# Editing an antibody Fv against a CopC domain-containing protein

Our target is a CopC domain-containing protein from Candidatus Rokubacteria bacterium.

Target sequence: MTALVLLPVEVGAHAFVRRTEPRMSANLAESPSQVRIWFDGPVERMYLDVRVESEDKRRVDKTDARLNPDDDTLVEVGLPRLPPGRYRVFWSVVARDGHKREGSFSFLVK

Starting Fv, numbered sequentially along each chain: VH: EVQLQQSGAELVRAGSSVKMSCKASGYTFTVSSINWVKQRPGQGLEWIGYILPKHDWIKYNEKFKGKTTLTVDKSSSTAYMQLRSLTSEDSAVYFCARTELLKTRTAMEYWGQGTTLTVSS VL: DIQMTQTTSSLSASLGDRVTISCRASQDINGYLNWYQQKPDGTVKLLIYYASKLHSGVPSRFSGSGSGTDYSLTISNLEQEDIATYFCQQNLSSPQTFGGGTKLEIK

The two are predicted to dock like this:
Amino acid sequence: MTALVLLPVEVGAHAFVRRTEPRMSANLAESPSQVRIWFDGPVERMYLDVRVESEDKRRVDKTDARLNPDDDTLVEVGLPRLPPGRYRVFWSVVARDGHKREGSFSFLVK
Amino acid sequence: EVQLQQSGAELVRAGSSVKMSCKASGYTFTVSSINWVKQRPGQGLEWIGYILPKHDWIKYNEKFKGKTTLTVDKSSSTAYMQLRSLTSEDSAVYFCARTELLKTRTAMEYWGQGTTLTVSS
Amino acid sequence: DIQMTQTTSSLSASLGDRVTISCRASQDINGYLNWYQQKPDGTVKLLIYYASKLHSGVPSRFSGSGSGTDYSLTISNLEQEDIATYFCQQNLSSPQTFGGGTKLEIK
């Protein structure tokens, strides 16, 4: 077997995505009120960004991305009520080991 | 001893640009962010943004995003802030301040002495 | 954005007094609240971080308290060198924001 990883995960590095809400590639019946991203390790509070774009590349999130005050592995950003459509989440963090990590995923609002 | 030495006072014409500097010493420059803070005469403090030299990561307060450009020169441990299209609203004292990376309860621990900018019409 | 409010813009007190300066956030900031001192010559220094922790080299007559949306800075045994403007600042989320400041004068 030559394929070791189906997602961009670096073995032995911290701050890879463990879970998201919405889930990657989810088809949602209702507009989510926020995006939540759980990392496999702690990330820095002041060195993060999460933006959400509509299919036509307009930024739609509330520009309030933050590390959850009670969980230093959980990054959140607020969303307004979104019309039906496809959305892409772009995220950047600094892991507690000092390395920058970034990625993206999508979801659909029916 | 951590020190942030800022460039001298500037008197510039409206419509022009200015670039001020903040030279850091006494710590490892790349592992801390440099914040920039504006204070108009007799007024409070406004956070402009920060730059983290290790990653060239820049975060702006949206209020300043079209006004300012933050850069660093790692070889001289110097951070720069450029302000463009100057108006009288830009007349202020500008501070640089260090926040250490890898601290969970970070603050602007050390401040430069400030650079006074006066914009003339 | 999280708004920080210091309703008292200036106050006067006598040497040796205990002074309390208040700061209110527009939403819960979970103790991510710092206090800064700006001397009359413009010099700014960190006093308190994370609501109540004393920065290195700061005299013990300074203390911070509070939680949620309400925070305060207390200066005991007021000294001449404490003439300054005091700013609170939240660093829970971007943009980091400051209170309007409280100018302290000695009678």

Every structure and binding outcome here comes from computational prediction, with nothing measured.

## Heavy-chain T106P + light-chain S93T

We look first at heavy-chain T106P + light-chain S93T, and the predicted call is enhanced binding. In CDR-H3, threonine only grazes target M46, whereas the proline ring rests against it. In CDR-L3, a faint touch on target R66 gives way to packing on target D64. Both edits offer more nonpolar surface, but we cannot divide the credit here. This mutant becomes the parent, the design we edit next.

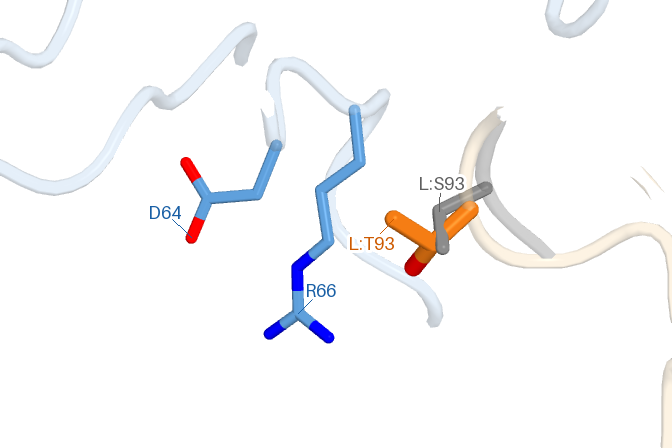
Light-chain S93T near target D64 and R66, with the old binder laid onto the new pose, the old side chain gray, the new one orange and the target blue. Each close-up shows one of several predicted models, with close polar atoms joined by dashes; some don't hold up in repeat predictions, and the text doesn't count them.

## Heavy-chain S33V + light-chain T93N

As a variant of the parent, heavy-chain S33V + light-chain T93N is a far weaker predicted binder. Heavy-chain S33 hydrogen-bonds to target Y47, and light-chain T93 lies against target D64. Valine has no hydroxyl to keep that bond, but the mutant cannot be placed reliably, and either edit could be responsible. We keep the parent.

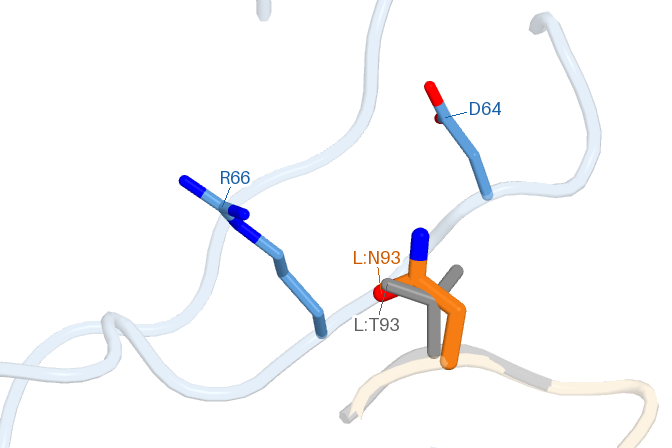
Light-chain T93N near target D64 and R66, with the mutant laid onto the parent's pose.

## Heavy-chain L101F

From the prediction, it seems that heavy-chain L101F binds about as strongly as the parent. This CDR-H3 leucine touches target E44 and Y47; phenylalanine keeps Y47 and trades E44 for target V94 and G98. Meanwhile, heavy-chain T99 loses its backbone hydrogen bond to target Y47, and light-chain Y32 leaves target P69. Gains and losses may cancel, and the leucine stays.

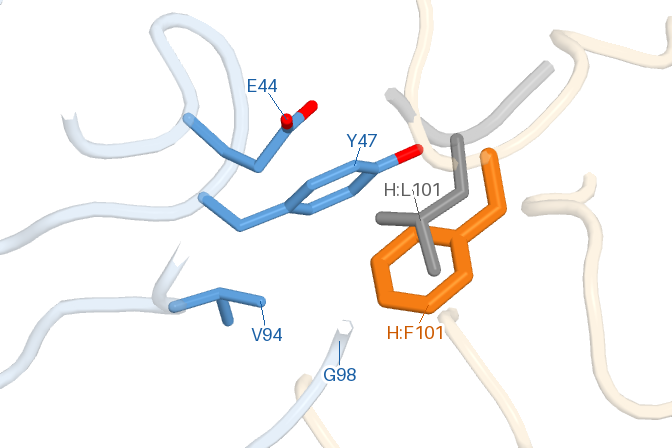
Heavy-chain L101F with target E44, Y47, V94 and G98.

## Heavy-chain H55L

Under heavy-chain H55L, predicted binding is better. In CDR-H2, histidine hydrogen-bonds to the backbone of target G98 and leans on target H99 and K100. Leucine gives up that bond and settles against target V94 and K100. An aliphatic side chain plausibly suits this patch, since lysine also has a hydrocarbon stem. We carry the edit forward.

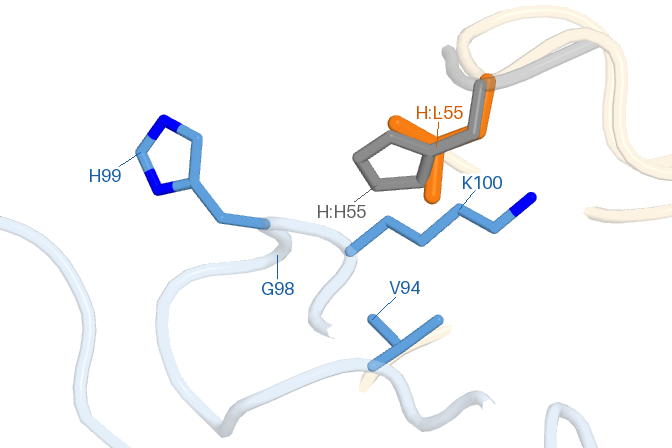
Heavy-chain H55L with target V94, G98, H99 and K100.

## Heavy-chain K59L

With heavy-chain K59L, the binder is predicted to grip far worse. This CDR-H2 lysine hydrogen-bonds to the backbone of target L48, and in the starting design it forms a salt bridge with target D49. Leucine's side chain can do neither, which may be why no dependable complex emerges. We keep the lysine.

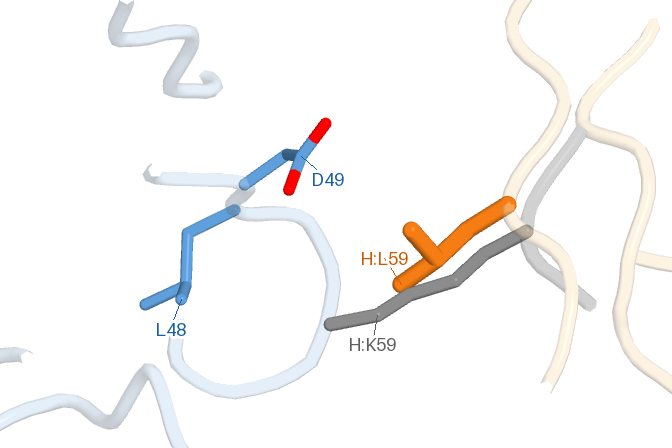
Heavy-chain K59L with target L48 and D49.

## Light-chain Y32D

We change the binder by light-chain Y32D, and what follows is a large predicted impairment. The CDR-L1 tyrosine hydrogen-bonds to target R45 and lies against both it and target P69. Aspartate could in principle pair with arginine, but the mutant has no trustworthy pose. The ring's reach and surface probably matter more than charge, and tyrosine stays.

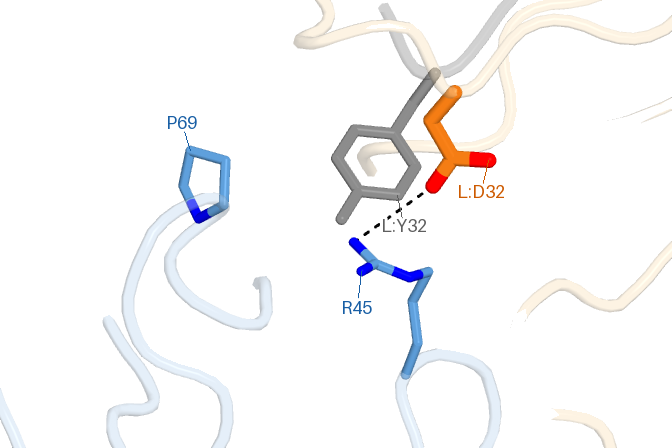
Light-chain Y32D with target R45 and P69.

## Heavy-chain W57F + T99M

We look now at heavy-chain W57F + T99M, and the predicted call is enhanced binding. In CDR-H2, phenylalanine keeps tryptophan's contacts with target Y47, L48, S92, V94 and K100, dropping only V93. In CDR-H3, methionine preserves the backbone hydrogen bond to target Y47 and adds packing against target M46. Heavy-chain K59 also meets target D49. Better nonpolar cover for M46 is a reasonable explanation, although neither edit is tested alone. Both enter the parent.

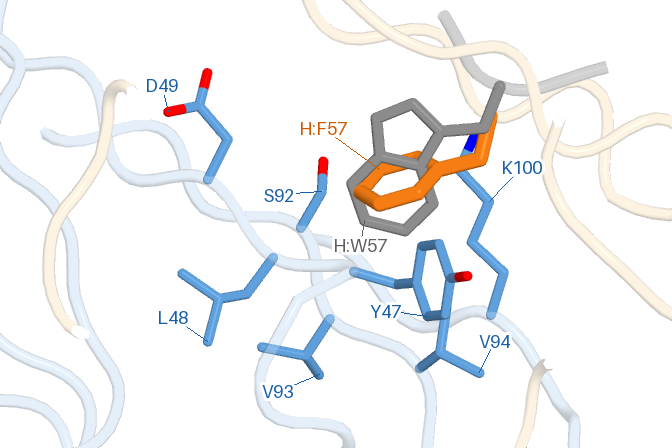
Heavy-chain W57F with target Y47, L48, D49, S92, V93, V94 and K100.

## Light-chain N30D

As a variant of the parent, light-chain N30D is a weaker predicted binder. Either residue at this CDR-L1 position touches target P69, but aspartate brings a negative charge close to target D70. Since the shape hardly changes, repulsion is the likely cost. We retain asparagine.

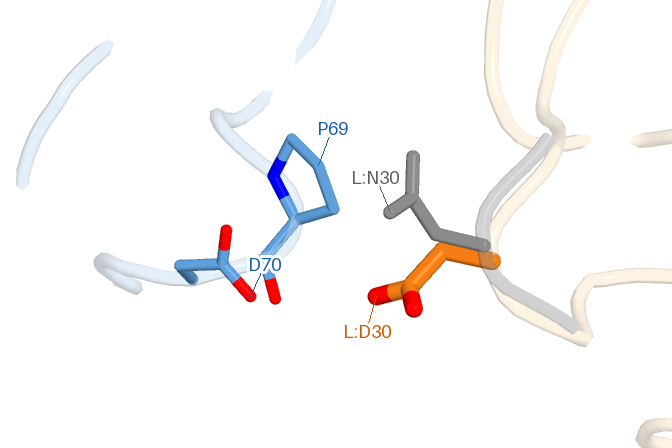
Light-chain N30D with target P69 and D70.

## Heavy-chain S32Y + light-chain N91S

From the prediction, it seems that heavy-chain S32Y + light-chain N91S binds less strongly than the parent. Heavy-chain position 32 makes no lasting target contact either way. In CDR-L3, asparagine sits against target M46, while the shorter serine merely brushes target R45 and M46.

Elsewhere, heavy-chain K59 loses its packing on target D49, light-chain T93 leaves target D64, and light-chain S94 loses its backbone hydrogen bond with target A65. This suggests a loosened CDR-L3, though either edit may contribute. We take neither.

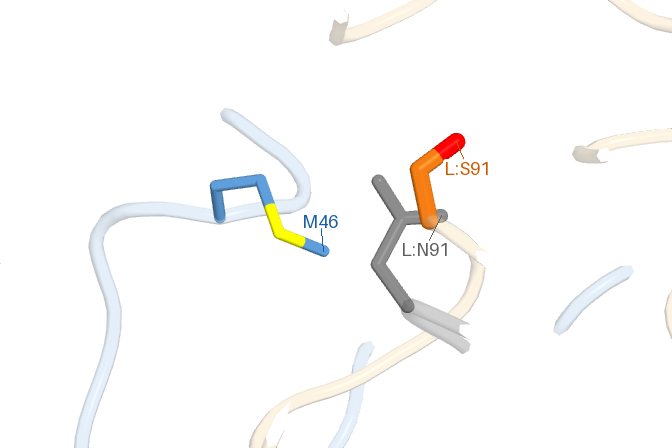
Light-chain N91S with target M46.

## Light-chain S94E

Under light-chain S94E, predicted binding is far worse. The backbone of this CDR-L3 serine hydrogen-bonds with that of target A65. The mutant yields no reliable pose, so we can only infer that a long, charged glutamate fits poorly where the backbones approach, near acidic target D64. Serine stays.

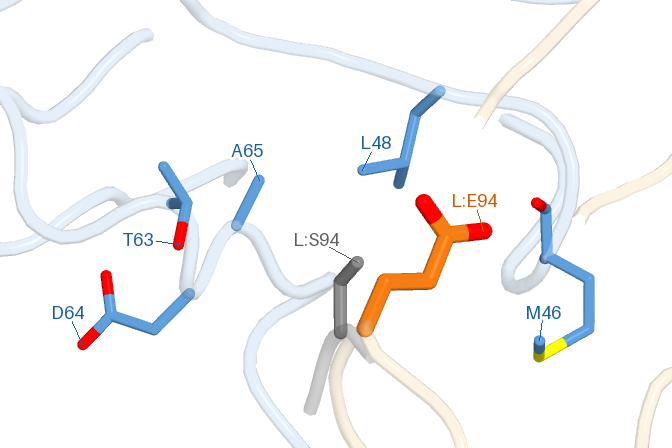
Light-chain S94E near target M46, L48, T63, D64 and A65, with the mutant laid onto the parent's pose.

## Light-chain P95S

With light-chain P95S, the binder is predicted to grip better. Proline and serine both just skim target T63, so the local contact does not explain it. Farther away, heavy-chain F57 reaches target V93, heavy-chain E62 forms a salt bridge with target R51, and light-chain D1 makes a backbone hydrogen bond with target K62. Heavy-chain K59 and E62 lose packing on target D49 and T63, respectively. Perhaps removing the rigid proline lets CDR-L3 and its neighbors resettle. We adopt the edit.

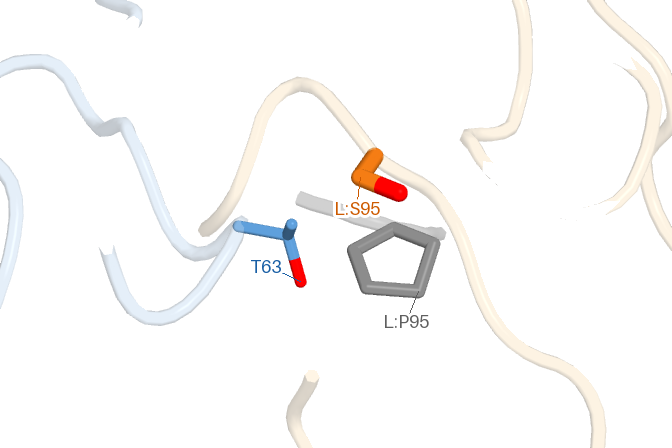
Light-chain P95S with target T63.

## Light-chain T93S

We change the binder by light-chain T93S, restoring the starting residue, and what follows is predicted enhancement. Threonine rests on target D64 and R66; serine keeps D64 and hydrogen-bonds to the backbone of target A65, possibly because its hydroxyl is less hindered. Heavy-chain S33 adds a backbone bond to target Y47, and heavy-chain K59 and P106 gain packing on target D49 and R45, respectively. Heavy-chain Y50 stops packing on target M46, and light-chain D1 loses a hydrogen bond to target T63.

Serine goes forward. That hints that heavy-chain T106P drives our first mutant's gain, although the surroundings now differ.

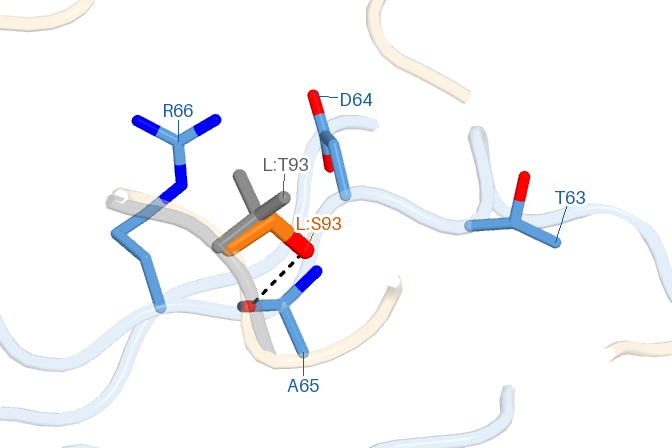
Light-chain T93S with target T63, D64, A65 and R66.

## Heavy-chain L55V

We look at heavy-chain L55V, and the predicted call is essentially no change. Leucine touches target V94 and makes a backbone hydrogen bond to target K100. Valine instead packs against K100, while neighboring heavy-chain D56 supplies a backbone bond to it. The loop apparently accommodates a smaller aliphatic residue, but the parent stands.

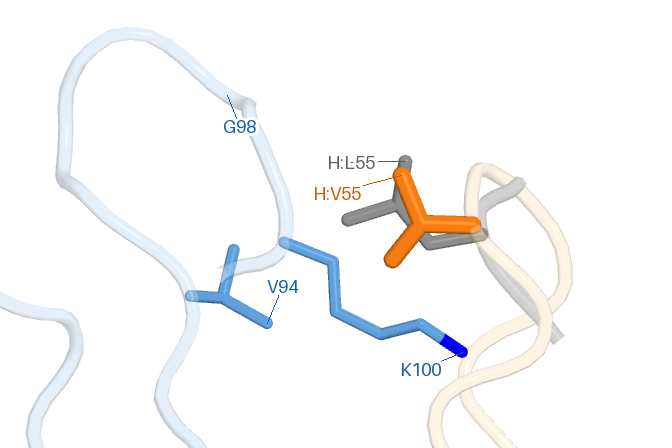
Heavy-chain L55V with target V94, G98 and K100.

## Heavy-chain L52I + L55F

As a variant of the parent, heavy-chain L52I + L55F is a weaker predicted binder. Isoleucine, like leucine, contacts target Y47. Phenylalanine keeps target V94 and adds G98, but the backbone bond to target K100 disappears. Around target Y47, heavy-chain M99 trades packing for a backbone bond, heavy-chain E100 and L101 gain contact, and heavy-chain S33 loses its backbone bond. Heavy-chain P106 also leaves target R45. Altered branching or added bulk may shift the fit, and we drop both edits.

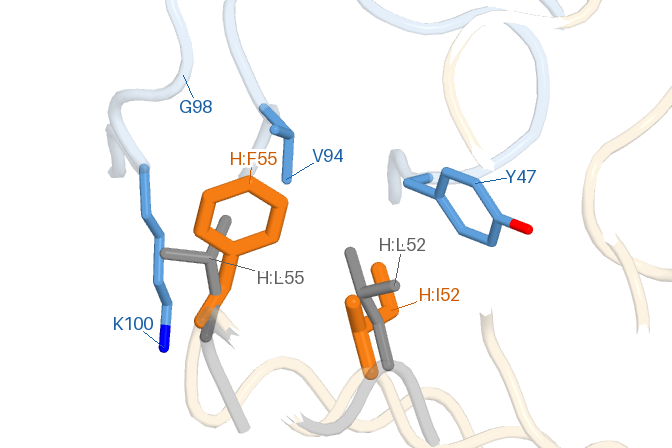
Heavy-chain L52I + L55F with target Y47, V94, G98 and K100.

## Light-chain L92Y

From the prediction, it seems that light-chain L92Y binds about as strongly as the parent. Tyrosine keeps this CDR-L3 position against target R66 and extends to target P69, while light-chain S95 closes on target T63. However, light-chain Q27 loses its hydrogen bond to target R66, perhaps offsetting the extra packing. We keep leucine.

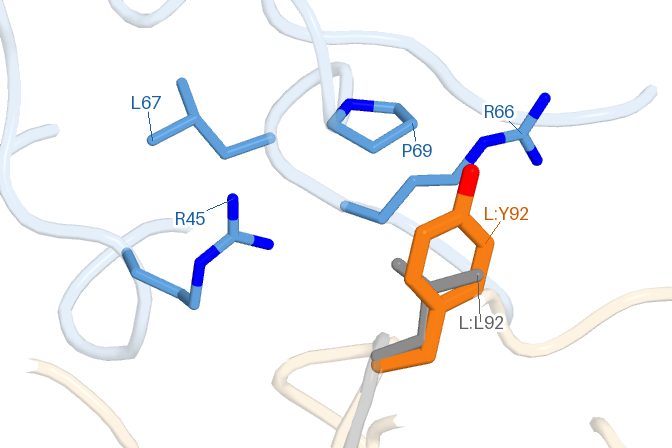
Light-chain L92Y with target R45, R66, L67 and P69.

## Heavy-chain L52P + L55P

Under heavy-chain L52P + L55P, predicted binding is far worse. The leucines engage target Y47, V94 and K100; neither proline holds a stable contact, and the binder takes a different pose. Proline restricts the backbone and lacks an amide hydrogen, so the pair may distort CDR-H2. The parent stays.

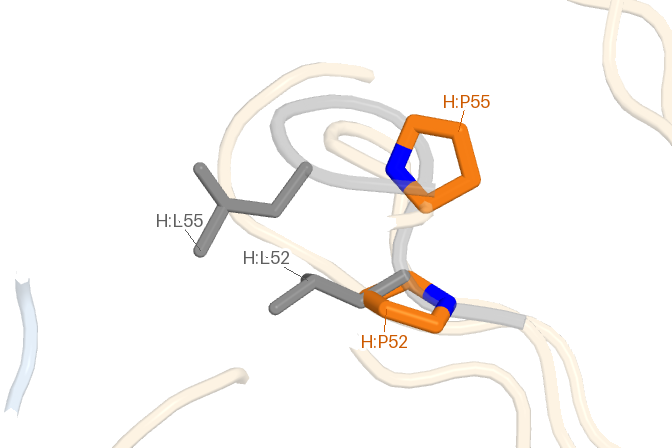
Heavy-chain L52P + L55P, with the parent laid onto the new pose and no target residue near enough to draw.

## Heavy-chain H55L + W57F + T99M + T106P + light-chain P95S

Together these edits give our best design, predicted to bind far better than the start, with a confidently modelled interface.

Final sequence: VH: EVQLQQSGAELVRAGSSVKMSCKASGYTFTVSSINWVKQRPGQGLEWIGYILPKLDFIKYNEKFKGKTTLTVDKSSSTAYMQLRSLTSEDSAVYFCARMELLKTRPAMEYWGQGTTLTVSS VL: DIQMTQTTSSLSASLGDRVTISCRASQDINGYLNWYQQKPDGTVKLLIYYASKLHSGVPSRFSGSGSGTDYSLTISNLEQEDIATYFCQQNLSSSQTFGGGTKLEIK

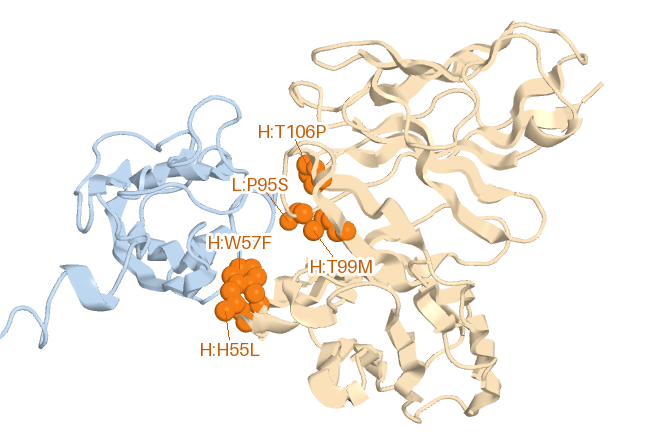
The whole final complex, with the target pale blue, the binder pale orange and side chains that differ from the start as orange spheres.

So what does this target want? The predictions favor enclosing target M46 and Y47 with nonpolar heavy-chain L52, M99 and P106, supported by hydrogen bonds from heavy-chain S33 and Y50 and packing from light-chain N91. Beside target V94 and K100, they favor leucine or valine at heavy-chain 55 and an aromatic ring at heavy-chain 57. Heavy-chain K59 and E62 supply charges complementary to target D49 and R51.

On the light chain, they favor tyrosine at 32 against target R45, a neutral residue at 30, and small serines at 93 through 95, where CDR-L3 approaches the target backbone. They argue against acidic side chains at light-chain 30, 32 and 94, a hydrophobic replacement for heavy-chain K59, and paired prolines at heavy-chain 52 and 55. Larger aromatic side chains at heavy-chain 101 or light-chain 92 bring no predicted gain.